The target was a CNP1-like family protein from a Gammaproteobacteria bacterium, and the sequence may be one domain of it.

Target sequence: MFLNPARRYRLGVLLACLWICQPQVSLAEDEGVKFDFVEREPWKEQLGNLPAYPDGSHYVAVPVQIAGSSMQMFIDEPSLTLGDEGVVRYALLLRSPTGTENLFYEGIRCTTQEWRSYAYGTRGGAWQSLGETPWRPIRGVGFERYREQLFRYYLCNAKVGPLQRDEMLKRMRYGVPRDAD

The binder was a 69-residue minibinder.

Starting design: MSEDDRAATNAARYLLNQLLQGIEDDDEDSADMLMDQLNSLREAFRGVPEARRYLRRARRAYRAYKRRR

Predicted complex (target, then binder):
């Protein structure tokens, strides 16, 4: 059981409405005065519907290296999105050398270096929701290292935040540019 | 039981069953991956006793598997 982080930001919504609805503006921009919580709405995830379940014909291989593992990783291209709130979401297929497959729907927030899981796939070809899951720091250990490699090389840029979707796919297909961080 | 608690319980059970199948098939890559995924979801299982019990069963089965190899 986890508290929904979005509940901690209800106050920000009210303050934003006041600020927007009074465009008379003092122009101020009242520039000498800043209220930390008034000037910025708390970040809030904009989670949409689950994507279509992958049909298997649009997987893009993602070269990653996990010590001691021969697991193959693929991202379902139609599910790869960048949300307006800055979350990169993707359906991820993990295939073992024996052909066993596991499917997960995850998100990475580039600006905070965090990840979250939304759903898993079943043999019946349908998503099952994980419910409310917390955002967690991306760790570079064990099998979780694949998320760090997605963050570092394929989905995000440390100076800019999330890459554009076409650039993400180019990196998966053709490799990472030499000047990437 | 909330809908989130039910979802966590269903996920832990499903991933445990996938882990147990990987162990039965002697698919070490799948077993390692599934154990790490279950561990990475530990916070989603916090406060959900049934999900926690599935996680503990998974850990026990995985450790026994690794000892046998």
């Amino acid at each position: 059981m986890f508290l929904n982080p979005a509940r901690r930001y209800r106050l920000g919504v009210l303050l934003a409405c006041l600020w927007i609805c009074q465009p008379q503006v003092s122009l101020a921009e009242d520039e000498g005065v800043k209220f930390d919580f008034v000037e910025r709405e708390p970040w809030k995830e904009q989670l949409g519907n689950l994507p279509a379940y992958p049909d298997g014909s649009h997987y893009v291989a993602v070269p990653v290296q996990i010590a001691g593992s021969s697991m193959q990783m693929f991202i379902d291209e139609p599910s790869l999105t960048l949300g307006d709130e800055g979350v990169v979401r993707y359906a991820l297929l993990l295939r073992s050398p024996t052909g066993t497959e596991n499917l997960f729907y995850e998100g990475i927030r580039c600006t905070t270096q965090e990840w979250r899981s939304y759903a898993y796939g079943t043999r019946g070809g349908a998503w099952q929701s994980l419910g409310e899951t917390p955002w967690r720091p991306i760790r570079g250990v064990g099998f979780e290292r694949y998320r760090e490699q997605l963050f570092r090389y394929y989905l995000c840029n440390a100076k800019v935040g999330p890459l554009q979707r076409d650039e993400m796919l180019k990196r998966m297909r053709y490799g990472v540019p030499r000047d990437a961080d | 039981m909330s809908e989130d608690d039910r979802a966590a319980t269903n996920a832990a059970r499903y991933l445990l069953n996938q882990l147990l199948q990987g162990i039965e098939d002697d698919d070490e890559d799948s077993a390692d991956m599934l154990m790490d995924q279950l561990n990475s979801l530990r916070e989603a299982f916090r406060g959900v006793p049934e999900a926690r019990r599935y996680l503990r069963r998974a850990r026990r089965a995985y450790r026994a598997y690794k000892r046998r190899r």

Both the structures and the outcomes below were computed, with each binding effect judged from a predicted complex; nothing was measured, and whether any of these designs really binds is unknown.

In the starting model, two binder helices and the loop between them covered a strand-rich face of the target, bordered by loops and one helix. On binder helix 1, Y14 packed on the target's Y120 and T122, A11 on Y120, and L15 on F104, while Q18 hydrogen-bonded to N102. In the connecting loop, binder D27 hydrogen-bonded to the target's S96, T98 and T100. On helix 2, binder D29 sat over S69 and P97, and M33 filled a mostly nonpolar patch of M71, L94, F104 and F143, next to N102. Further along, Q37 reached the target's Y146 and R147, S40 packed on W115, L41 on L130, and E43 formed a salt bridge with R136.

## Trial 1: D4Y

Binder D4, near the start of helix 1, packed on the target's E132 despite the like charge. The replacement put a large aromatic ring there. Our model suggested that D4Y strongly hinders recognition of the target, so the parent sequence stayed as it was. Y4 made only slight contact with E132, and binder Q37 lost its hydrogen bond to the target's Y146. Removing a like charge might have been expected to help, so the contacts do not explain so large a decline.

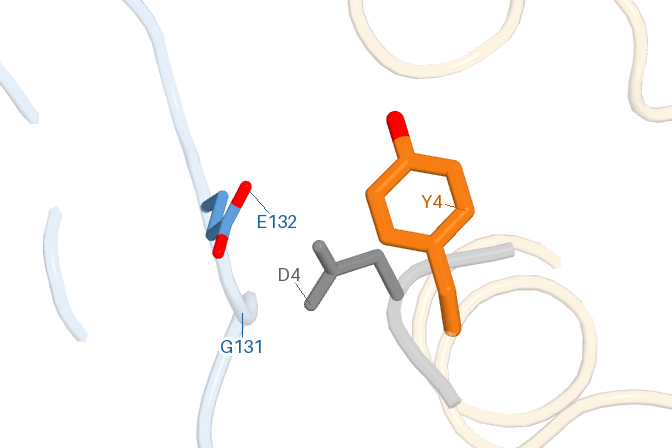
Close-up of D4Y with the target's G131 and E132; the old side chain is gray, the new one orange and the target's residues blue. Each close-up shows one of several predicted models, with close polar atoms joined by dashes; the discussion ignores those that don't recur across predictions.

## Trial 2: Y14S, D29I, Q37M, R46W

Four replacements were made together. Binder Y14 packed on the target's Y120 and T122 and hydrogen-bonded to the backbone of G121. D29 packed on S69 and P97 and bonded to the backbone of S70. Q37 packed on F104 and bonded to Y146 and R147, while R46 had no steady contact. Should the binder carry all four, its predicted affinity for the target would fall sharply; the parent sequence was retained. S14 hardly met Y120 or T122, I29 turned to M71, P97 and F143, and M37 kept only F104. The likely cost was polar bonding that nonpolar side chains could not replace, though no single replacement can be blamed.

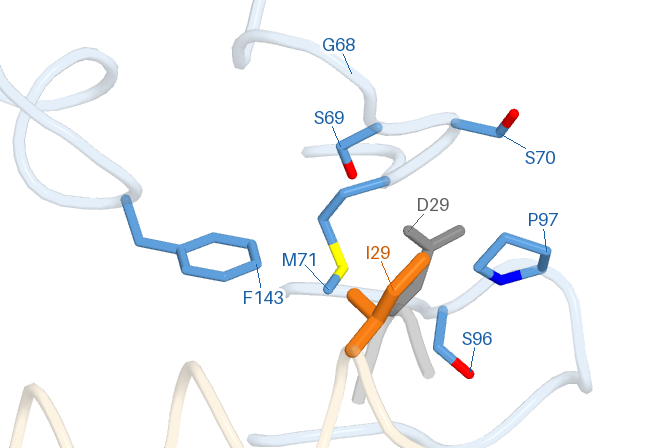
Close-up of D29I with the target's G68, S69, S70, M71, S96, P97 and F143.

## Trial 3: N10G, D29P, M33L, R46E

Binder N10 brushed the target's Y120, and R46 made no steady contact. D29 held S69, P97 and the backbone of S70, and M33 packed on M71, L94, N102, F104 and F143. Affinity annotation (N10G, D29P, M33L, R46E): large predicted decline from the parent sequence, which was left unchanged. P29 kept only P97, and L33 kept all its contacts but F143. G10 gained a backbone hydrogen bond to Y120. Proline cannot supply the acid's side-chain hydrogen bonds, which may have contributed, but the four effects were not separated.

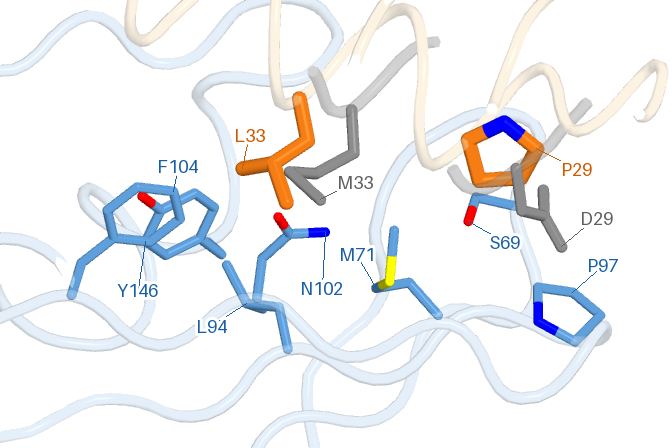
Close-up of M33L and D29P with the target's S69, M71, L94, P97, N102, F104 and Y146.

## Trial 4: S40Q

Binder S40, midway along helix 2, packed on the target's W115. Glutamine is longer but still polar. As far as binding the target goes, S40Q was predicted to be strongly detrimental, and the parent sequence did not change. Q40 kept W115 and even gained a hydrogen bond to R136. Its neighbors lost more: binder D36 no longer held F143, and Q37 lost Y146. The larger side chain probably disturbed the surrounding fit.

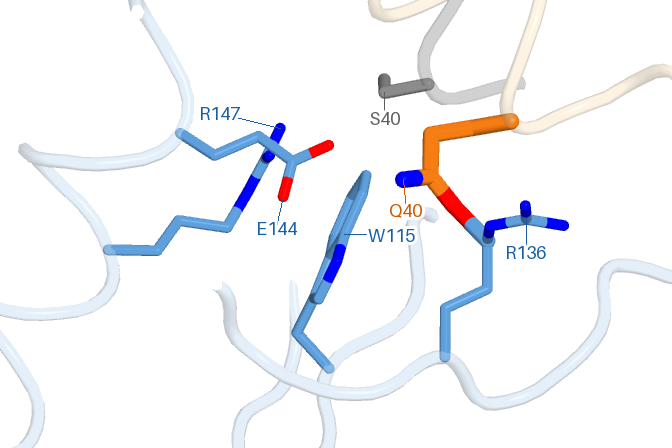
Close-up of S40Q with the target's W115, R136, E144 and R147.

## Trial 5: A44V

Binder A44, further along helix 2, only grazed the target's T133 and P134. Valine is a modest nonpolar enlargement. A44V vs. the parent sequence: predicted stronger, so V44 was carried forward. It now packed steadily on T133, and binder D4 no longer sat close to the like-charged E132. The extra nonpolar bulk probably filled space that alanine had left open.

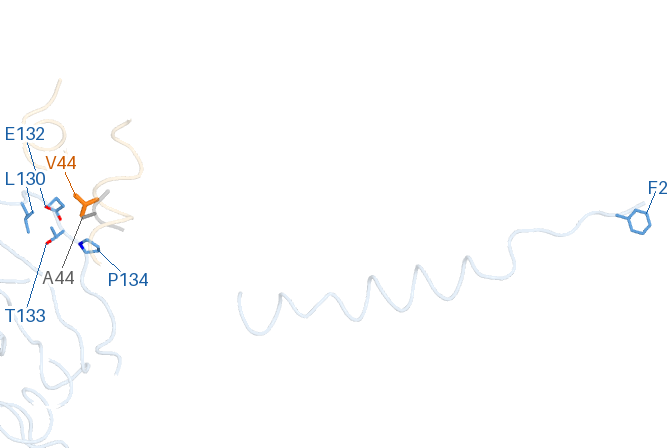
Close-up of A44V with the target's F2, L130, E132, T133 and P134.

## Trial 6: A11S, M33R, D36E, S40D

In the new parent sequence, binder A11 packed on the target's Y120 and M33 on its patch of M71, L94, N102, F104 and F143. D36 packed on F143 and bonded to its backbone, while S40 packed on W115 and made a backbone hydrogen bond to R136. Per the model, the four replacements together probably impair recognition of the target, and by a wide margin; none was kept. The binder could not be placed reliably, so there were no new contacts to interpret. A charged arginine facing the mostly nonpolar patch is a plausible contributor, but the trial did not isolate it.

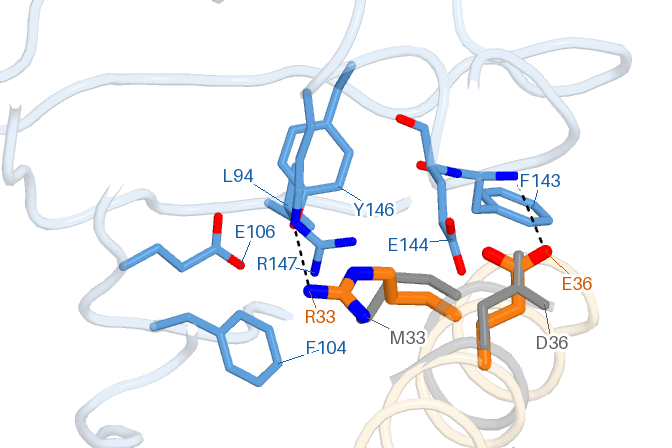
Close-up of M33R and D36E with the target's L94, F104, E106, F143, E144, Y146 and R147.

## Trial 7: A11E, M33F, Q37K, R42Y

Binder A11 and M33 had the contacts just described. Q37 packed on the target's F104 and bonded to Y146 and R147, and R42 touched R136 only lightly. Our model suggested that this combination greatly hinders recognition of the target, and the parent sequence stood. The whole binder shifted. E11 gained a salt bridge with R136, and K37 gained salt bridges with E106 and E144 but came close to the like-charged R147. F33 lost M71 and N102. New charge pairs evidently did not make up for the disturbed placement, and the fault cannot be assigned to one residue.

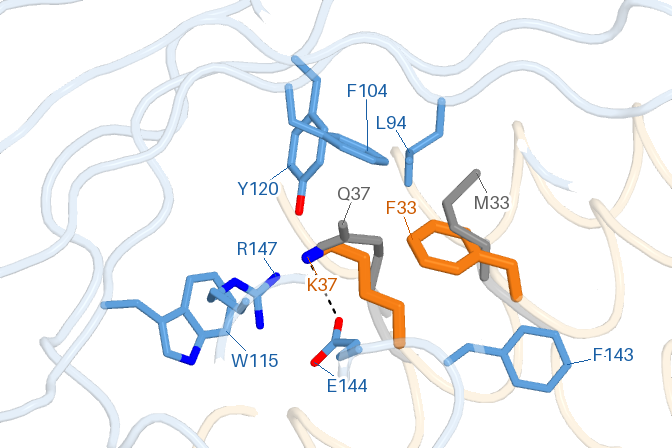
Close-up of Q37K and M33F with the target's L94, F104, W115, Y120, F143, E144 and R147.

## Trial 8: E43D

Binder E43, on helix 2, now only skimmed the target's R136. Aspartate keeps the charge on a shorter side chain. Should the binder carry E43D, its predicted affinity for the target would hold steady, and E43 remained in the parent sequence. D43 formed a salt bridge with R136, yet that brought no predicted gain, perhaps because this pairing adds little here.

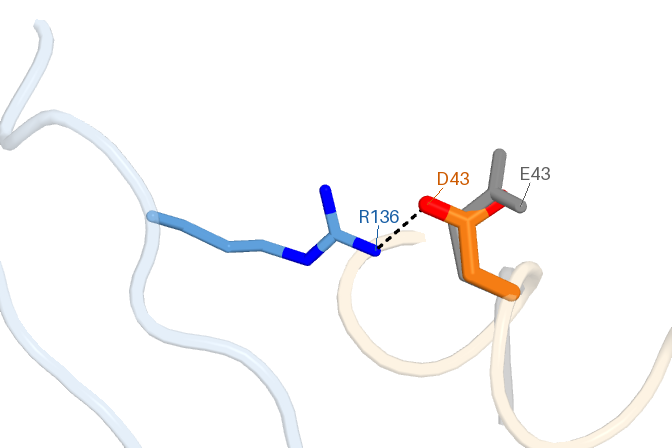
Close-up of E43D with the target's R136.

## Trial 9: A7L, D27Q, D29S, S40F

Binder A7 lightly touched the target's S129, L130 and G131. D27 hydrogen-bonded to S96 and T98, D29 held S69, P97 and the backbone of S70, and S40 packed on W115. Affinity annotation (A7L, D27Q, D29S, S40F): large predicted decline from the parent sequence, which was kept. Q27 packed on P97 and T98 but lost both hydrogen bonds. S29 kept its bond to S69 but not the one to S70. F40 spread over W115, R116, S117, T133 and R136, while binder M33 lost M71. Losing two acids' polar contacts may have outweighed the added aromatic packing, though the replacements were tested only together.

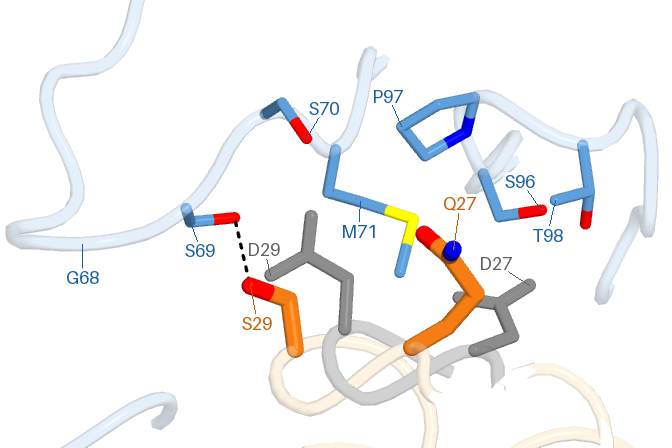
Close-up of D29S and D27Q with the target's G68, S69, S70, M71, S96, P97 and T98.

## Trial 10: Y14F, D27E, D29Y, E43V

Binder Y14 packed on the target's Y120 and T122 and bonded to the backbone of G121. D27 and D29 held the polar contacts described in the previous trial, and E43 skimmed R136. As far as binding the target goes, the set was predicted to be strongly detrimental and was not carried forward. F14 kept only Y120. E27 retained its hydrogen bonds to S96 and T98, Y29 moved onto I66, S69, M71 and M73, and V43 packed on P134. Binder M33 lost M71, N102 and F143. The bulky Y29 may have displaced it, but that remains a guess among four changes.

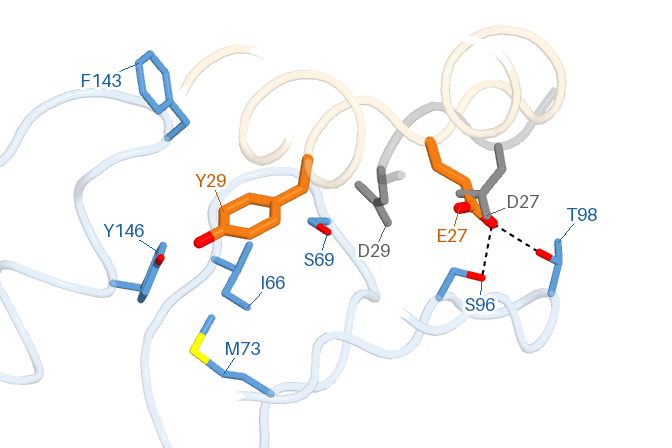
Close-up of D29Y and D27E with the target's I66, S69, M73, S96, T98, F143 and Y146.

## Trial 11: N10G, M33L, Q37E, L41Q

Binder N10 grazed the target's Y120, M33 filled the mostly nonpolar patch, Q37 packed on F104 and bonded to Y146 and R147, and L41 packed on L130. N10G and M33L had appeared together before, in other company. N10G, M33L, Q37E, L41Q vs. the parent sequence: predicted stronger, and all four were carried forward. L33 kept every contact of M33, and Q41 still packed on L130. E37 gained a salt bridge with R147 and a hydrogen bond to Y120, despite lying near the like-charged E106. That opposite-charge pairing is a likely contributor, but the gain belongs to the group.

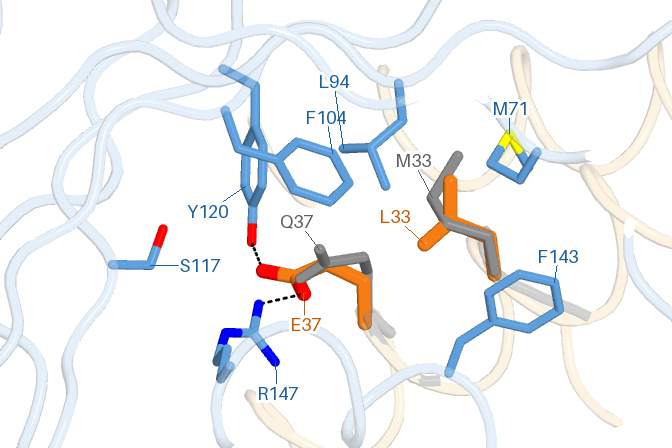
Close-up of M33L and Q37E with the target's M71, L94, F104, S117, Y120, F143 and R147.

## Trial 12: E43D

The same replacement was tried in the new parent sequence, where binder E43 had no steady contact with the target. Per the model, E43D probably leaves recognition of the target intact, and E43 was kept. D43 again formed a salt bridge with the target's R136, while binder A7 lost a backbone hydrogen bond to Q128. The gain and the loss may have offset each other.

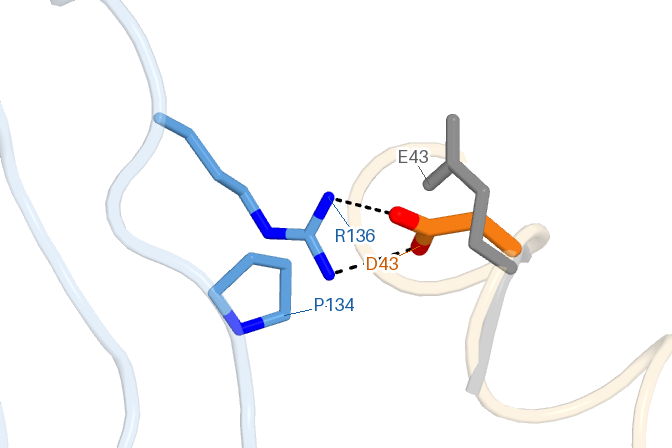
Close-up of E43D in the newer parent sequence with the target's P134 and R136.

## Trial 13: R42N

Binder R42, on helix 2, had no steady contact with the target. Asparagine is shorter and uncharged. Our model suggested that R42N does not affect recognition of the target, and R42 stayed. N42 made no steady contact either, which fits a position outside the working interface.

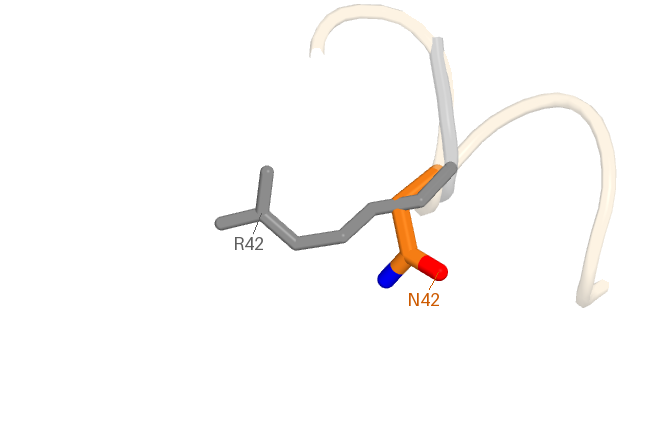
Close-up of R42N, where no target residue is close enough to be drawn.

## Trial 14: Y14E

Binder Y14 still packed on the target's Y120 and T122 and bonded to the backbone of G121. Glutamate swaps the aromatic ring for a charge. Should the binder carry Y14E, its predicted affinity for the target would hold steady; the parent sequence kept Y14. E14 retained T122 only. Binder Q18 picked up a hydrogen bond to the backbone of G121, and S30 gained one to N102. These new contacts may have compensated for the lost packing.

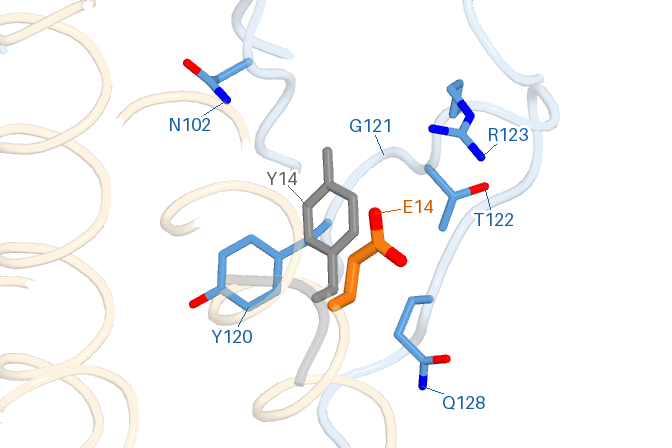
Close-up of Y14E with the target's N102, Y120, G121, T122, R123 and Q128.

## Trial 15: G10S

Binder G10, on helix 1, barely met the target's Q128. Serine adds a small polar side chain. Affinity annotation (G10S): no predicted departure from the parent sequence, so G10 remained. S10 packed on Q128, but binder A7 lost its backbone hydrogen bond to that residue and D27 no longer packed on T98. The small gain was probably balanced by these losses.

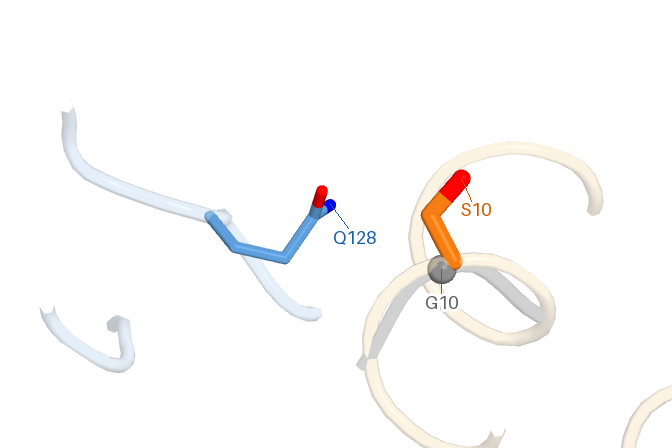
Close-up of G10S with the target's Q128.

## Trial 16: A11L, L34F, E37D, R42L

Binder A11 packed on the target's Y120 and L130, L34 on N102, and E37 on F104 and Y120, with its salt bridge to R147. R42 had no steady contact. As far as binding the target goes, this combination was predicted to be strongly detrimental, and the parent sequence was unchanged. The model gave no dependable placement, so no new contacts could be read. Extra bulk at positions 11 and 34 may have upset a close fit, but the trial cannot show which replacement mattered.

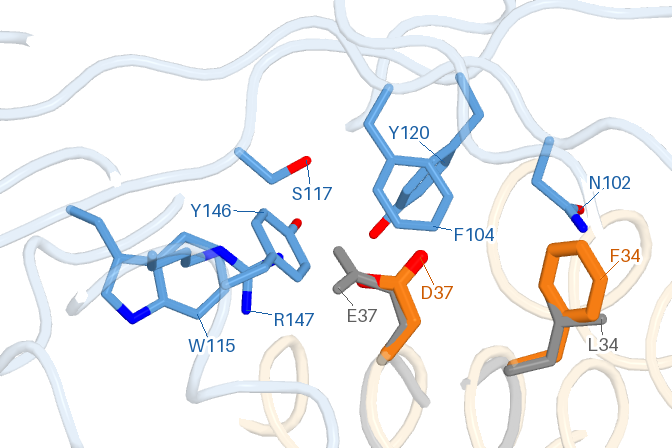
Close-up of E37D and L34F, with the variant laid onto the earlier design's pose, and the target's N102, F104, W115, S117, Y120, Y146 and R147.

## Trial 17: F45W

Binder F45, on helix 2, packed on the target's L130. Tryptophan is a larger aromatic residue. F45W vs. the parent sequence: predicted equivalent, and F45 was kept. W45 made less contact with L130, so that packing probably contributes little by itself.

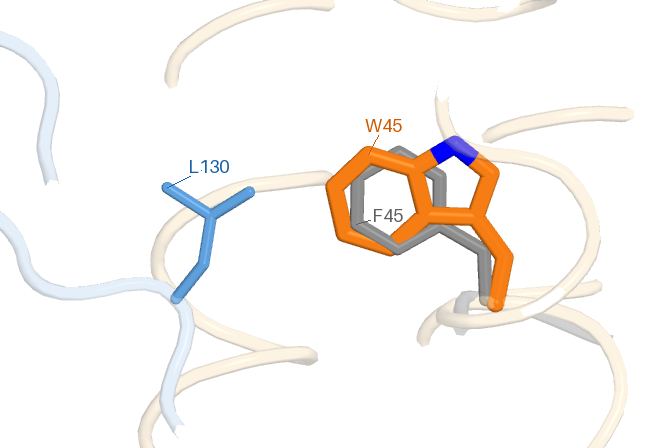
Close-up of F45W with the target's L130.

## Trial 18: S30T

Binder S30, early in helix 2, lightly touched the target's M71, S96, T100 and N102. Threonine adds one methyl group and keeps the hydroxyl. Per the model, S30T probably leaves recognition of the target intact, and S30 stayed. T30 touched the same four residues just as lightly, while binder L33 and L34 lost their packing on N102. So small a change in size and polarity fits the flat outcome.

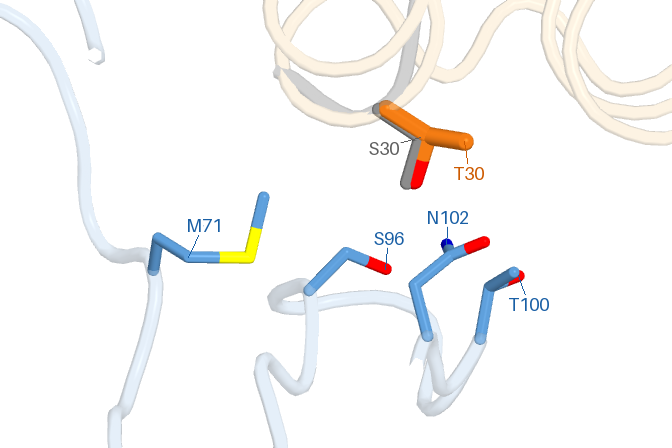
Close-up of S30T with the target's M71, S96, T100 and N102.

## The final design

The overall best was the parent sequence that emerged from trial 11. It differed from the start by N10G, M33L, Q37E, L41Q and A44V, and was predicted to bind better than the starting design.

Final design: MSEDDRAATGAARYLLNQLLQGIEDDDEDSADLLMDELNSQREVFRGVPEARRYLRRARRAYRAYKRRR

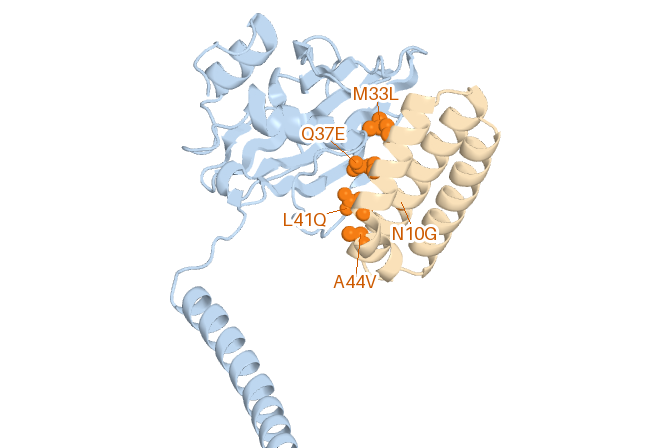
The whole final complex, with the target pale blue, the binder pale orange and the side chains that differ from the start shown as orange spheres.

## What this target wants from a binder

The predictions favored a nonpolar side chain at binder position 33, facing the target's M71, L94, F104 and F143. Leucine served in the final design, although M33L appeared in one losing group as well as the winning one. Arginine and phenylalanine there appeared only in losing groups.

At position 37, glutamate could pair with the target's R147 while packing on F104 and Y120. Methionine, lysine and aspartate all appeared in losing combinations, so the preference is suggestive rather than isolated.

Acids at 27 and 29 supplied polar contacts to the target's S96, T98, S69 and the backbone of S70. Every group that replaced D29 was predicted to be far worse, as were both that replaced D27, but neither position was tested alone.

The clearest single results were at three positions. Valine at 44 was favored, packing on T133. Serine at 40 was strongly preferred over glutamine, which argues for a small residue beside W115. Aspartate at 4 was strongly preferred over tyrosine, for reasons the contacts do not reveal. Alanine at 11 also looks worth keeping, since serine, glutamate and leucine there all came in losing groups.

Other positions seemed forgiving. Single replacements at 10, 14, 30, 42, 43 and 45 left predicted binding about level, even when contacts changed. The predictions therefore favor protecting the nonpolar patch, the acids and the small residues at 11 and 40, and they warn against counting a new salt bridge or a larger contact area as a gain in itself.